# A helical minibinder for the 14 kDa subunit of replication protein A

The target was the 14 kDa subunit of human replication protein A, a complex that binds single-stranded DNA. The site centred on a helix with exposed nonpolar side chains, flanked by loops rich in aromatic residues.

Target sequence: VDMMDLPRSRINAGMLAQFIDKPVCFVGRLEKIHPTGKMFILSDGEGKNGTIELMEPLDEEISGIVEVVGRVTAKATILCTSYVQFKEDSHPFDLGLYNEAVKIIHDFPQFYPLGIVQHD

Starting binder sequence: QELKKKNLAAYYKYSEYFGGGDAIEFLKFLLLENYKSLKELKEEWKAKGKLTEKQEKEPEELLRRLEELIKKFKELFENQ

This is the structural model for those sequences.
Amino acid sequence: VDMMDLPRSRINAGMLAQFIDKPVCFVGRLEKIHPTGKMFILSDGEGKNGTIELMEPLDEEISGIVEVVGRVTAKATILCTSYVQFKEDSHPFDLGLYNEAVKIIHDFPQFYPLGIVQHD
Amino acid sequence: QELKKKNLAAYYKYSEYFGGGDAIEFLKFLLLENYKSLKELKEEWKAKGKLTEKQEKEPEELLRRLEELIKKFKELFENQ
């Protein structure tokens, strides 16, 4: 535990079922916030939705693109540990470009360090 | 265990960019530093002569995909 901060994998919505119980990072555009404030939906760069669950209701307004860190649940949702909203004032974030980069690191596991331990 | 220690050190370095924190820094690392390293590796393999089918095709396809993204990335961050 002292040197074993588990590495998180950057994923998109299509990868959720493969990462059950694993720490992940998910980036998407806010689509919907549940009235309770304990759930919100992000769409990834392919337009597929990921459901983000919170232990406590949101205490702020959120909009735009959100980067979420959490753990994938057995229902293939993400239990959020933390999130960050992107700044929109200096440059737009290309979610499609980001999604392609995520696909590349998973399509070529022999070249990317996420696979050093998982790489075999 | 020497290989395991090297893998862990590399893993911590890359986990900063691959698992959260800053999506922009992840893109910069992948499209600038990683791309440069892959081109150098390709030149090394070329100097060694003929590669296996896998060693030849996978690096070329990866480089092609990265180069497409690099064009878009430069327009986003270096030209703007």

The 80-residue binder laid two helices across this surface, from target Phe93 to Tyr112. All structures and outcomes described here were computed, and none was measured in a laboratory. Each variant was made by substituting binder residues in the best design so far.

## 1. L38V+F73Y+L76E

Binder Leu38 rested on target Phe111 and Phe73 on Leu97, while Leu76 grazed Asp94. Predicted binding after these substitutions was better than that of the starting design, and all three were kept. Val38 and Tyr73 retained their partners, and Glu76 lay against target Asp94 despite their like charges. These contacts did not explain the gain.

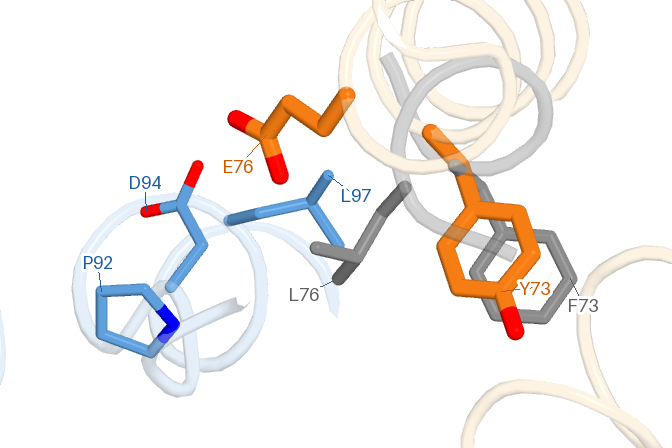
L76E and F73Y are shown near target Pro92, Asp94 and Leu97, with old side chains gray, new ones orange and target residues blue. In every panel, a dashed line is a polar contact in that particular model; the text goes by what most predictions agree on, which may be fewer bonds.

## 2. K5I+P59L+L62M

Binder Lys5 had no stable partner, Pro59 touched target Phe111, and Leu62 met target Phe108, Phe111 and Tyr112. The variant was predicted to be about as able to bind and was not kept. In a shifted pose, Ile5 formed a backbone hydrogen bond with Phe111, Leu59 stayed on that ring, and Met62 exchanged it for target Ile104. Contacts lost by binder Ala23 and Ile24 may have offset the gains.

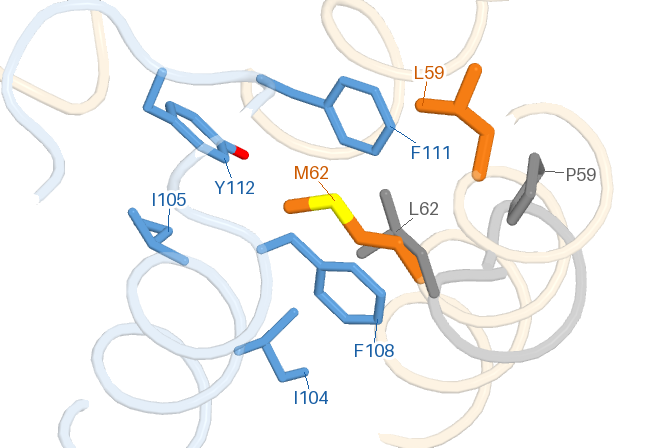
L62M and P59L are shown with target Ile104, Phe108, Phe111 and Tyr112.

## 3. G19W+V38D

Binder Gly19 brushed target Arg8, and Val38 lay on target Phe111. Predicted affinity turned out far lower, and no reliable pose emerged. A carboxylate beside a nonpolar ring could have been costly, as could a bulky indole in the loop, but neither was tested alone.

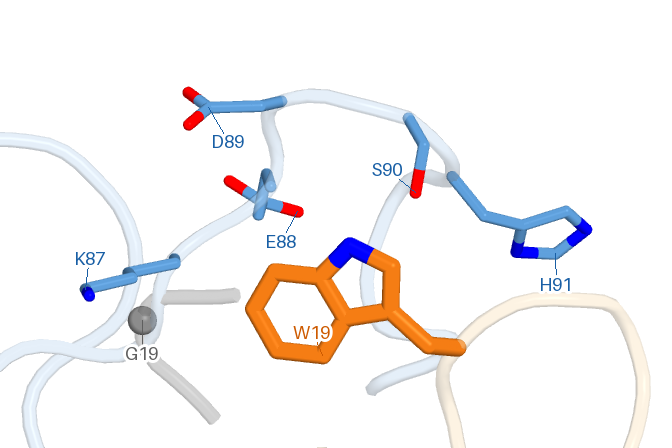
G19W is shown near target Lys87 to His91, with the old binder superimposed on the new pose.

## 4. D22T+P59L

Binder Asp22 made only glancing contact with target Arg10 and Glu67, and Pro59 touched target Phe111. Modelled binding was slightly better than that of the best design so far, and both substitutions were carried forward. The Thr22 backbone hydrogen-bonded to Arg10, Leu59 held Phe111, and binder Glu58 gained a hydrogen bond to target Gln110. Removing a negative charge near Glu67 may have contributed.

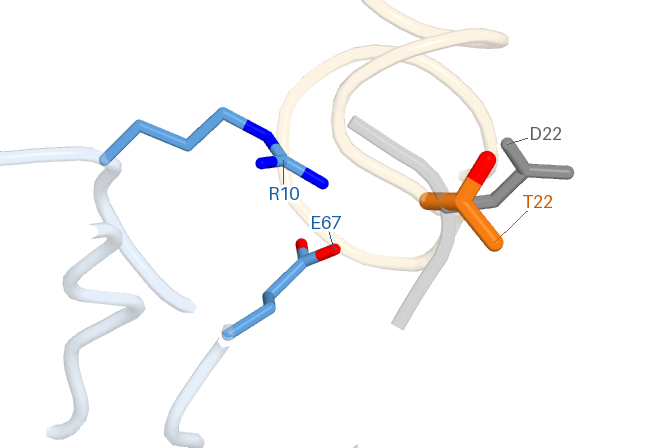
D22T is shown with target Arg10 and Glu67.

## 5. N7L+G19K+L62I

Binder Asn7 skirted target Gln110 and Phe111, Gly19 skirted Arg8 and Arg10, and Leu62 met Phe108, Phe111 and Tyr112. The substitutions were expected to leave the binder less able to bind. Leu7 reached Phe111 and Lys19 reached target Asp5 and Arg8, but Ile62 lost Tyr112, and binder Phe18 lost its backbone hydrogen bond to Arg10. A β-branched residue may have fitted the aromatic cluster less well.

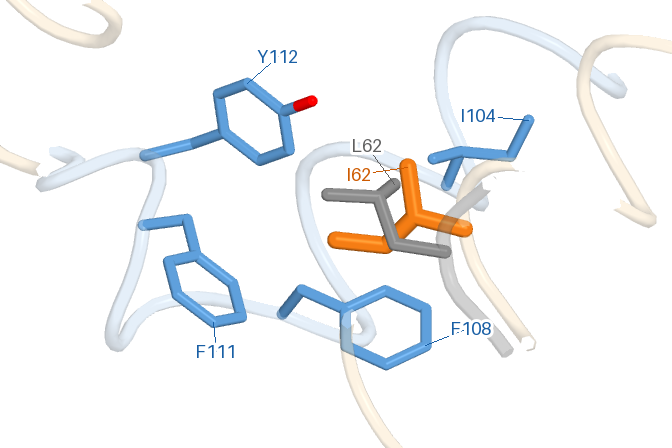
L62I is shown with target Ile104, Phe108, Phe111 and Tyr112.

## 6. Y11V+G19Y+E61L

Binder Tyr11 covered target Pro113 and Leu114, Gly19 lay near Arg8 and Arg10, and Glu61 leaned on Phe108. Computed affinity was essentially unchanged, and the variant was set aside. Val11 kept only Pro113, and Leu61 stayed on Phe108. Tyr19 spread over target Pro7, Arg8 and Leu114 and hydrogen-bonded to the target backbone, perhaps compensating for the smaller valine.

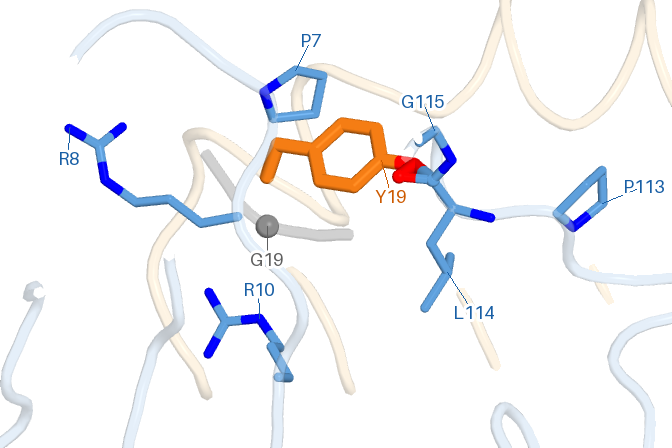
G19Y is shown with target Pro7, Arg8, Leu114 and Gly115.

## 7. L62M+L66F

Binder Leu62 sat against target Phe108, Phe111 and Tyr112, and Leu66 against target Ile104. Predicted binding was worse than that of the best design so far. The pose shifted: Phe66 kept Ile104, but Met62 traded Phe111 and Tyr112 for target Ile104 and Pro113. Binder Phe18 and Gly21 also lost backbone hydrogen bonds to target Arg10, which plausibly added to the cost.

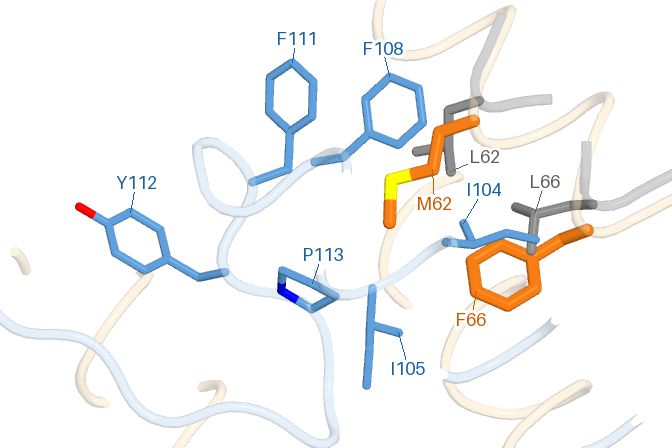
L62M and L66F are shown with target Ile104, Phe108, Phe111, Tyr112 and Pro113.

## 8. Y11W+R65M

Binder Tyr11 touched target Pro113 and Leu114, while Arg65 lay across target Ile104 and Phe108 and formed a salt bridge with Asp107. The variant was modelled as less able to bind. Trp11 contacted target Gln110 through Pro113, while binder Leu30 lost target Tyr112 and Leu62 lost Phe111. Met65 preserved the packing but not the salt bridge. Either the missing charge pair or intrusion by the indole could have been responsible.

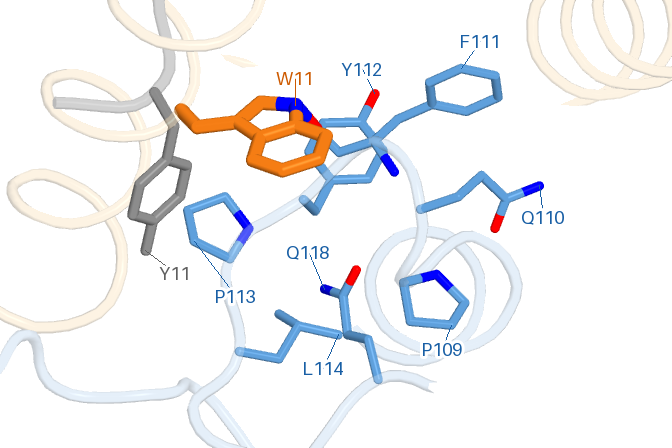
Y11W is shown with target Pro109 to Leu114.

## 9. Y12I+E58N+L69Y

Binder Tyr12 had no lasting contact, Glu58 hydrogen-bonded to target Gln110 and touched Phe111, and Leu69 fitted against target Glu100 and Ala101. Predicted affinity turned out far lower. With no dependable pose, the cause remained uncertain. Tyrosine may have been too large against the target helix, and asparagine too short to reach Gln110.

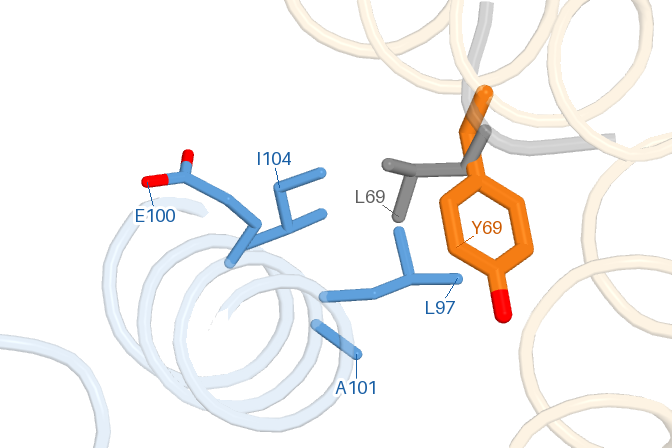
L69Y is shown with target Leu97, Glu100, Ala101 and Ile104.

## 10. L3I+K72Y+Q80L

Binder Leu3 lacked a regular partner, Lys72 grazed target Asp94 and Leu97, and Gln80 touched target His91. Computed binding was on par with that of the best design so far, which was retained. None of the new residues held the target steadily, although binder Glu76 gained a hydrogen bond to His91. These peripheral positions seemed to matter little.

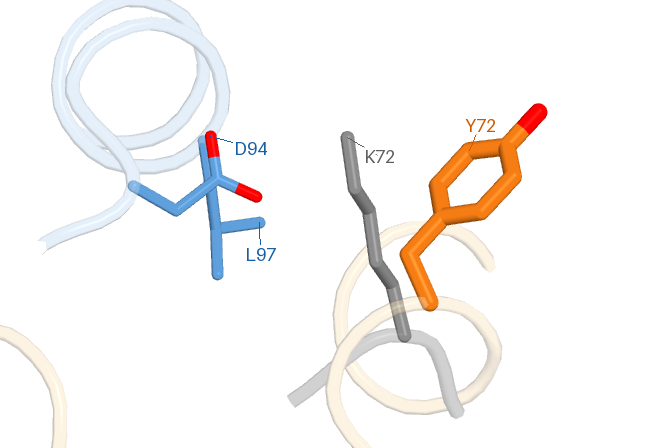
K72Y is shown with target Asp94 and Leu97.

## 11. N7F+G19F+A23F

Binder Asn7 and Gly19 made only marginal contacts. Ala23 nestled among target Phe86, Phe93 and Tyr98, its backbone hydrogen-bonded to target Glu67. The variant was predicted to be far less able to bind. The pose moved, bringing Phe7 onto target Phe111 and Tyr112 and Phe19 onto target Val84, and backbone hydrogen bonds to target Arg10 were lost. Phe23 touched a wider surface, but its bulk may have displaced the binder from a hollow suited to a methyl group.

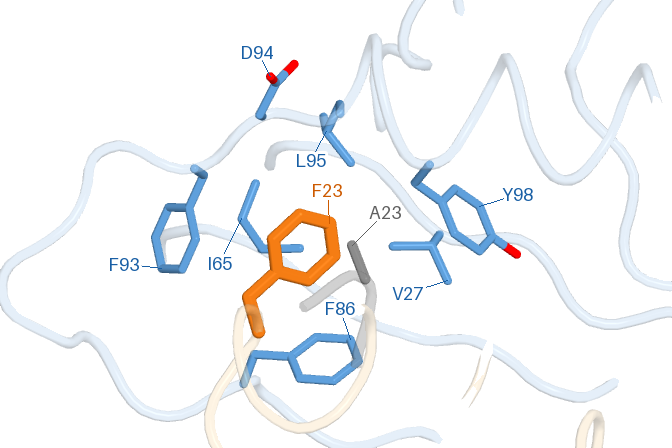
A23F is shown with target Ile65, Phe86, Phe93 and Tyr98, with the old binder superimposed on the new pose.

## 12. K13A+L62M+L66F

Binder Lys13 had no persistent contact, Leu62 met target Phe108, Phe111 and Tyr112, and Leu66 met target Ile104. Predicted affinity turned out higher, and all three substitutions were kept. In a shifted pose, Met62 and Phe66 retained those partners, Ala13 lightly touched target Arg10, Glu67 and Val69, and the backbone of binder Ser15 hydrogen-bonded to Glu67.

Only K13A separated this design from variant 7, so it made the difference in this background. Removing a long cationic side chain may have let the loop settle near Arg10.

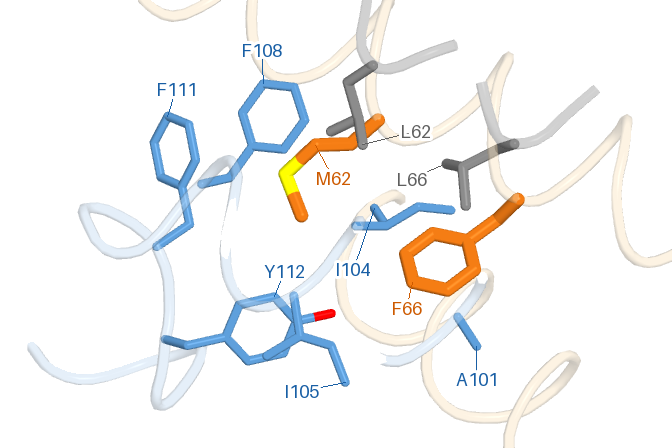
L62M and L66F are shown with target Ala101, Ile104, Phe108, Phe111 and Tyr112.

## 13. L31I+F77L

Binder Leu31 scarcely reached target Ala101, and Phe77 lay against target His91 and Asp94. Modelled binding was worse than that of the best design so far. Ile31 picked up target Leu97, but Leu77 only brushed His91, and backbone hydrogen bonds to target Glu67 and Lys87 disappeared. The aromatic ring may have steadied this end of the interface.

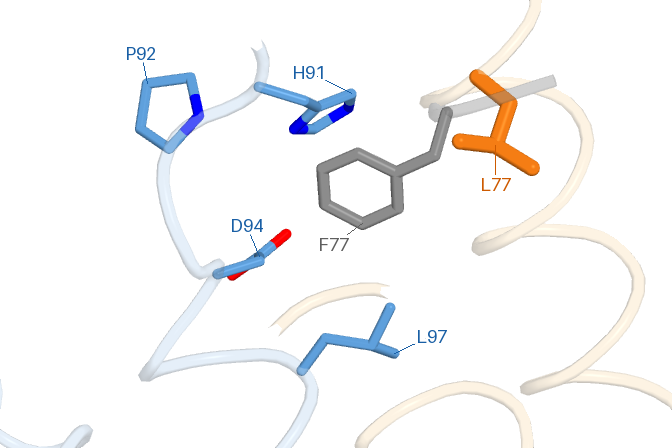
F77L is shown with target His91, Pro92, Asp94 and Leu97.

## 14. Y11G+F26W

Binder Tyr11 touched target Pro7 and Pro113, and Phe26 touched target Arg10, Phe86 and Tyr98. The variant was expected to be about as able to bind and was not adopted. In an altered pose, Trp26 added target Phe93, and the Gly11 backbone hydrogen-bonded to target Arg8. These gains may have balanced the loss of hydrogen bonds to target Glu67 and Lys87.

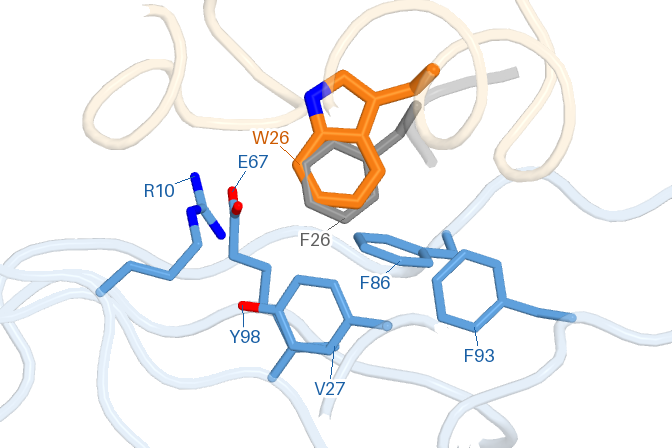
F26W is shown with target Arg10, Phe86, Phe93 and Tyr98.

## 15. K6R+Y11I+Y14S

Binder Lys6 had no settled partner, Tyr11 lay on target Pro7 and Pro113, and Tyr14 skimmed target Arg10 and Glu67. Computed affinity was about the same, so nothing was carried forward. Arg6 reached target Ile116, Ile11 met Pro7 and target Tyr112, and Ser14 remained marginal. Binder Leu41 and Trp45 left target Phe111, suggesting that contacts were merely redistributed.

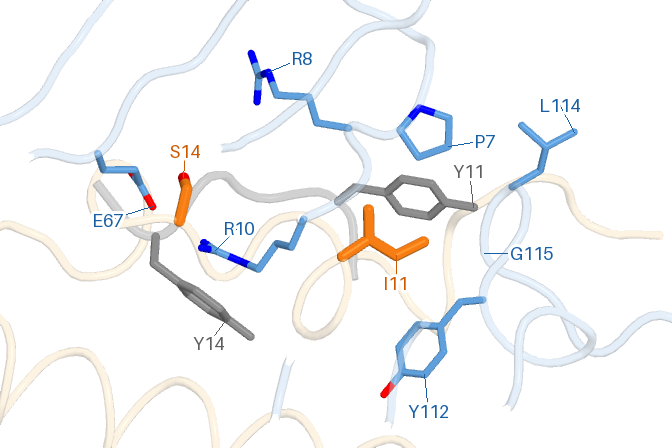
Y11I and Y14S are shown with target Pro7, Arg10, Glu67 and Tyr112.

## 16. K5I+Y11I+E76Q

Binder Lys5 made no consistent contact, Tyr11 touched target Pro7 and Pro113, and Glu76 adjoined target His91 and Asp94. Predicted binding was on par with that of the best design so far, which stood. Ile5 and Ile11 made backbone hydrogen bonds to target Phe111 and Arg10, respectively, and Gln76 replaced a like-charge contact with a hydrogen bond to Asp94. Losses elsewhere, including the salt bridge from binder Glu16 to target Arg8, may have cancelled the benefit.

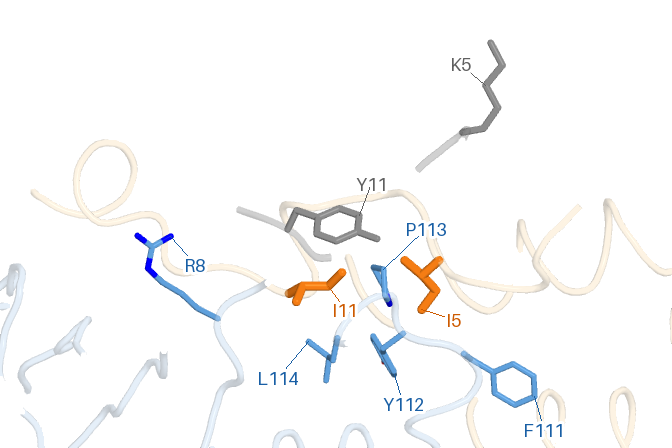
Y11I and K5I are shown with target Arg8 and Phe111 to Leu114, with the old binder superimposed on the new pose.

## 17. K4S+K6V+I24Q

Binder Lys4 and Lys6 had no stable contacts, whereas Ile24 rested on target Asp89, His91 and Phe93. The substitutions were predicted to leave the binder less able to bind. Ser4 met target Pro113, which Val6 only grazed. Gln24 hydrogen-bonded to Asp89 and the His91 backbone but lost Phe93, and binder Gly21 and Thr22 released target Lys87. The new polar contacts apparently did not repay these losses.

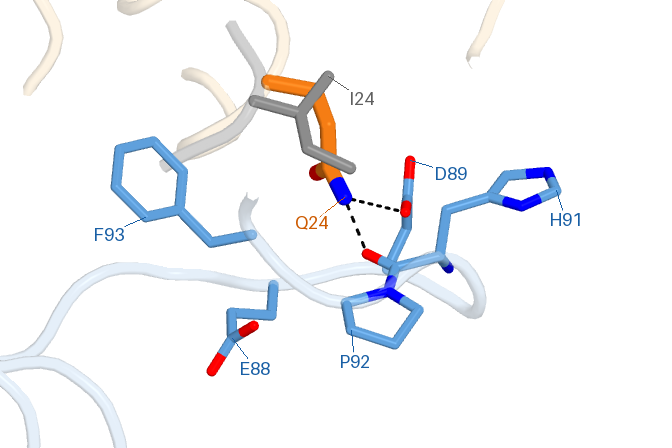
I24Q is shown with target Asp89, His91 and Phe93.

## What the predictions favored

The best design overall was variant 12, whose predicted binding was far better than that of the start. It carried K13A+D22T+L38V+P59L+L62M+L66F+F73Y+L76E, and its interface was modelled with confidence.

Final binder sequence: QELKKKNLAAYYAYSEYFGGGTAIEFLKFLLLENYKSVKELKEEWKAKGKLTEKQEKELEEMLRRFEELIKKYKEEFENQ

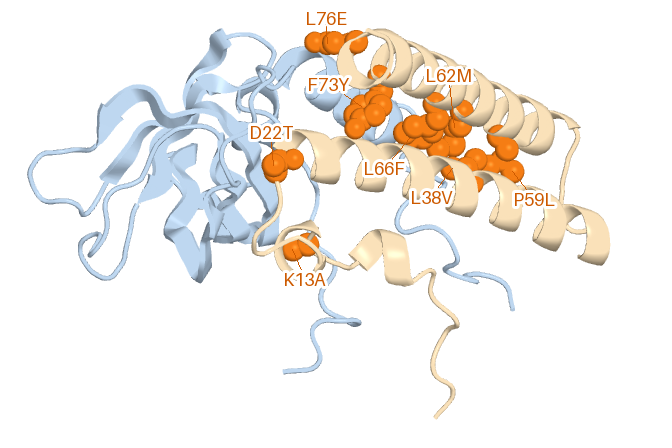
The final complex is shown with the target pale blue, the binder pale orange and side chains that differ from the start as orange spheres.

The predictions favored nonpolar coverage of two aromatic patches and the target helix between them. Around target Phe86, Phe93 and Tyr98, this meant a small residue at binder position 23, aliphatic residues at 24, 27 and 30, and an aromatic ring at 26. Target Phe108, Phe111 and Tyr112 suited leucine or methionine at 62, in a pose that reached all three rings. Binder Phe66 and Leu69 covered the helix, and Phe77 lay at its end against target His91. Polar partners lined the rim: binder Arg65 for target Asp107, Glu58 for Gln110 and Asn34 for Tyr112. With Met62 and Phe66 present, alanine was favored over lysine at 13, while position 11 tolerated several smaller residues.

The predictions disfavored variants with large rings at 23 or 69, aspartate at 38, glutamine at 24, isoleucine at 62 or leucine at 77, and those that gave up Glu58 or Arg65. Each of these changes came with other substitutions, so its individual cost remained an inference.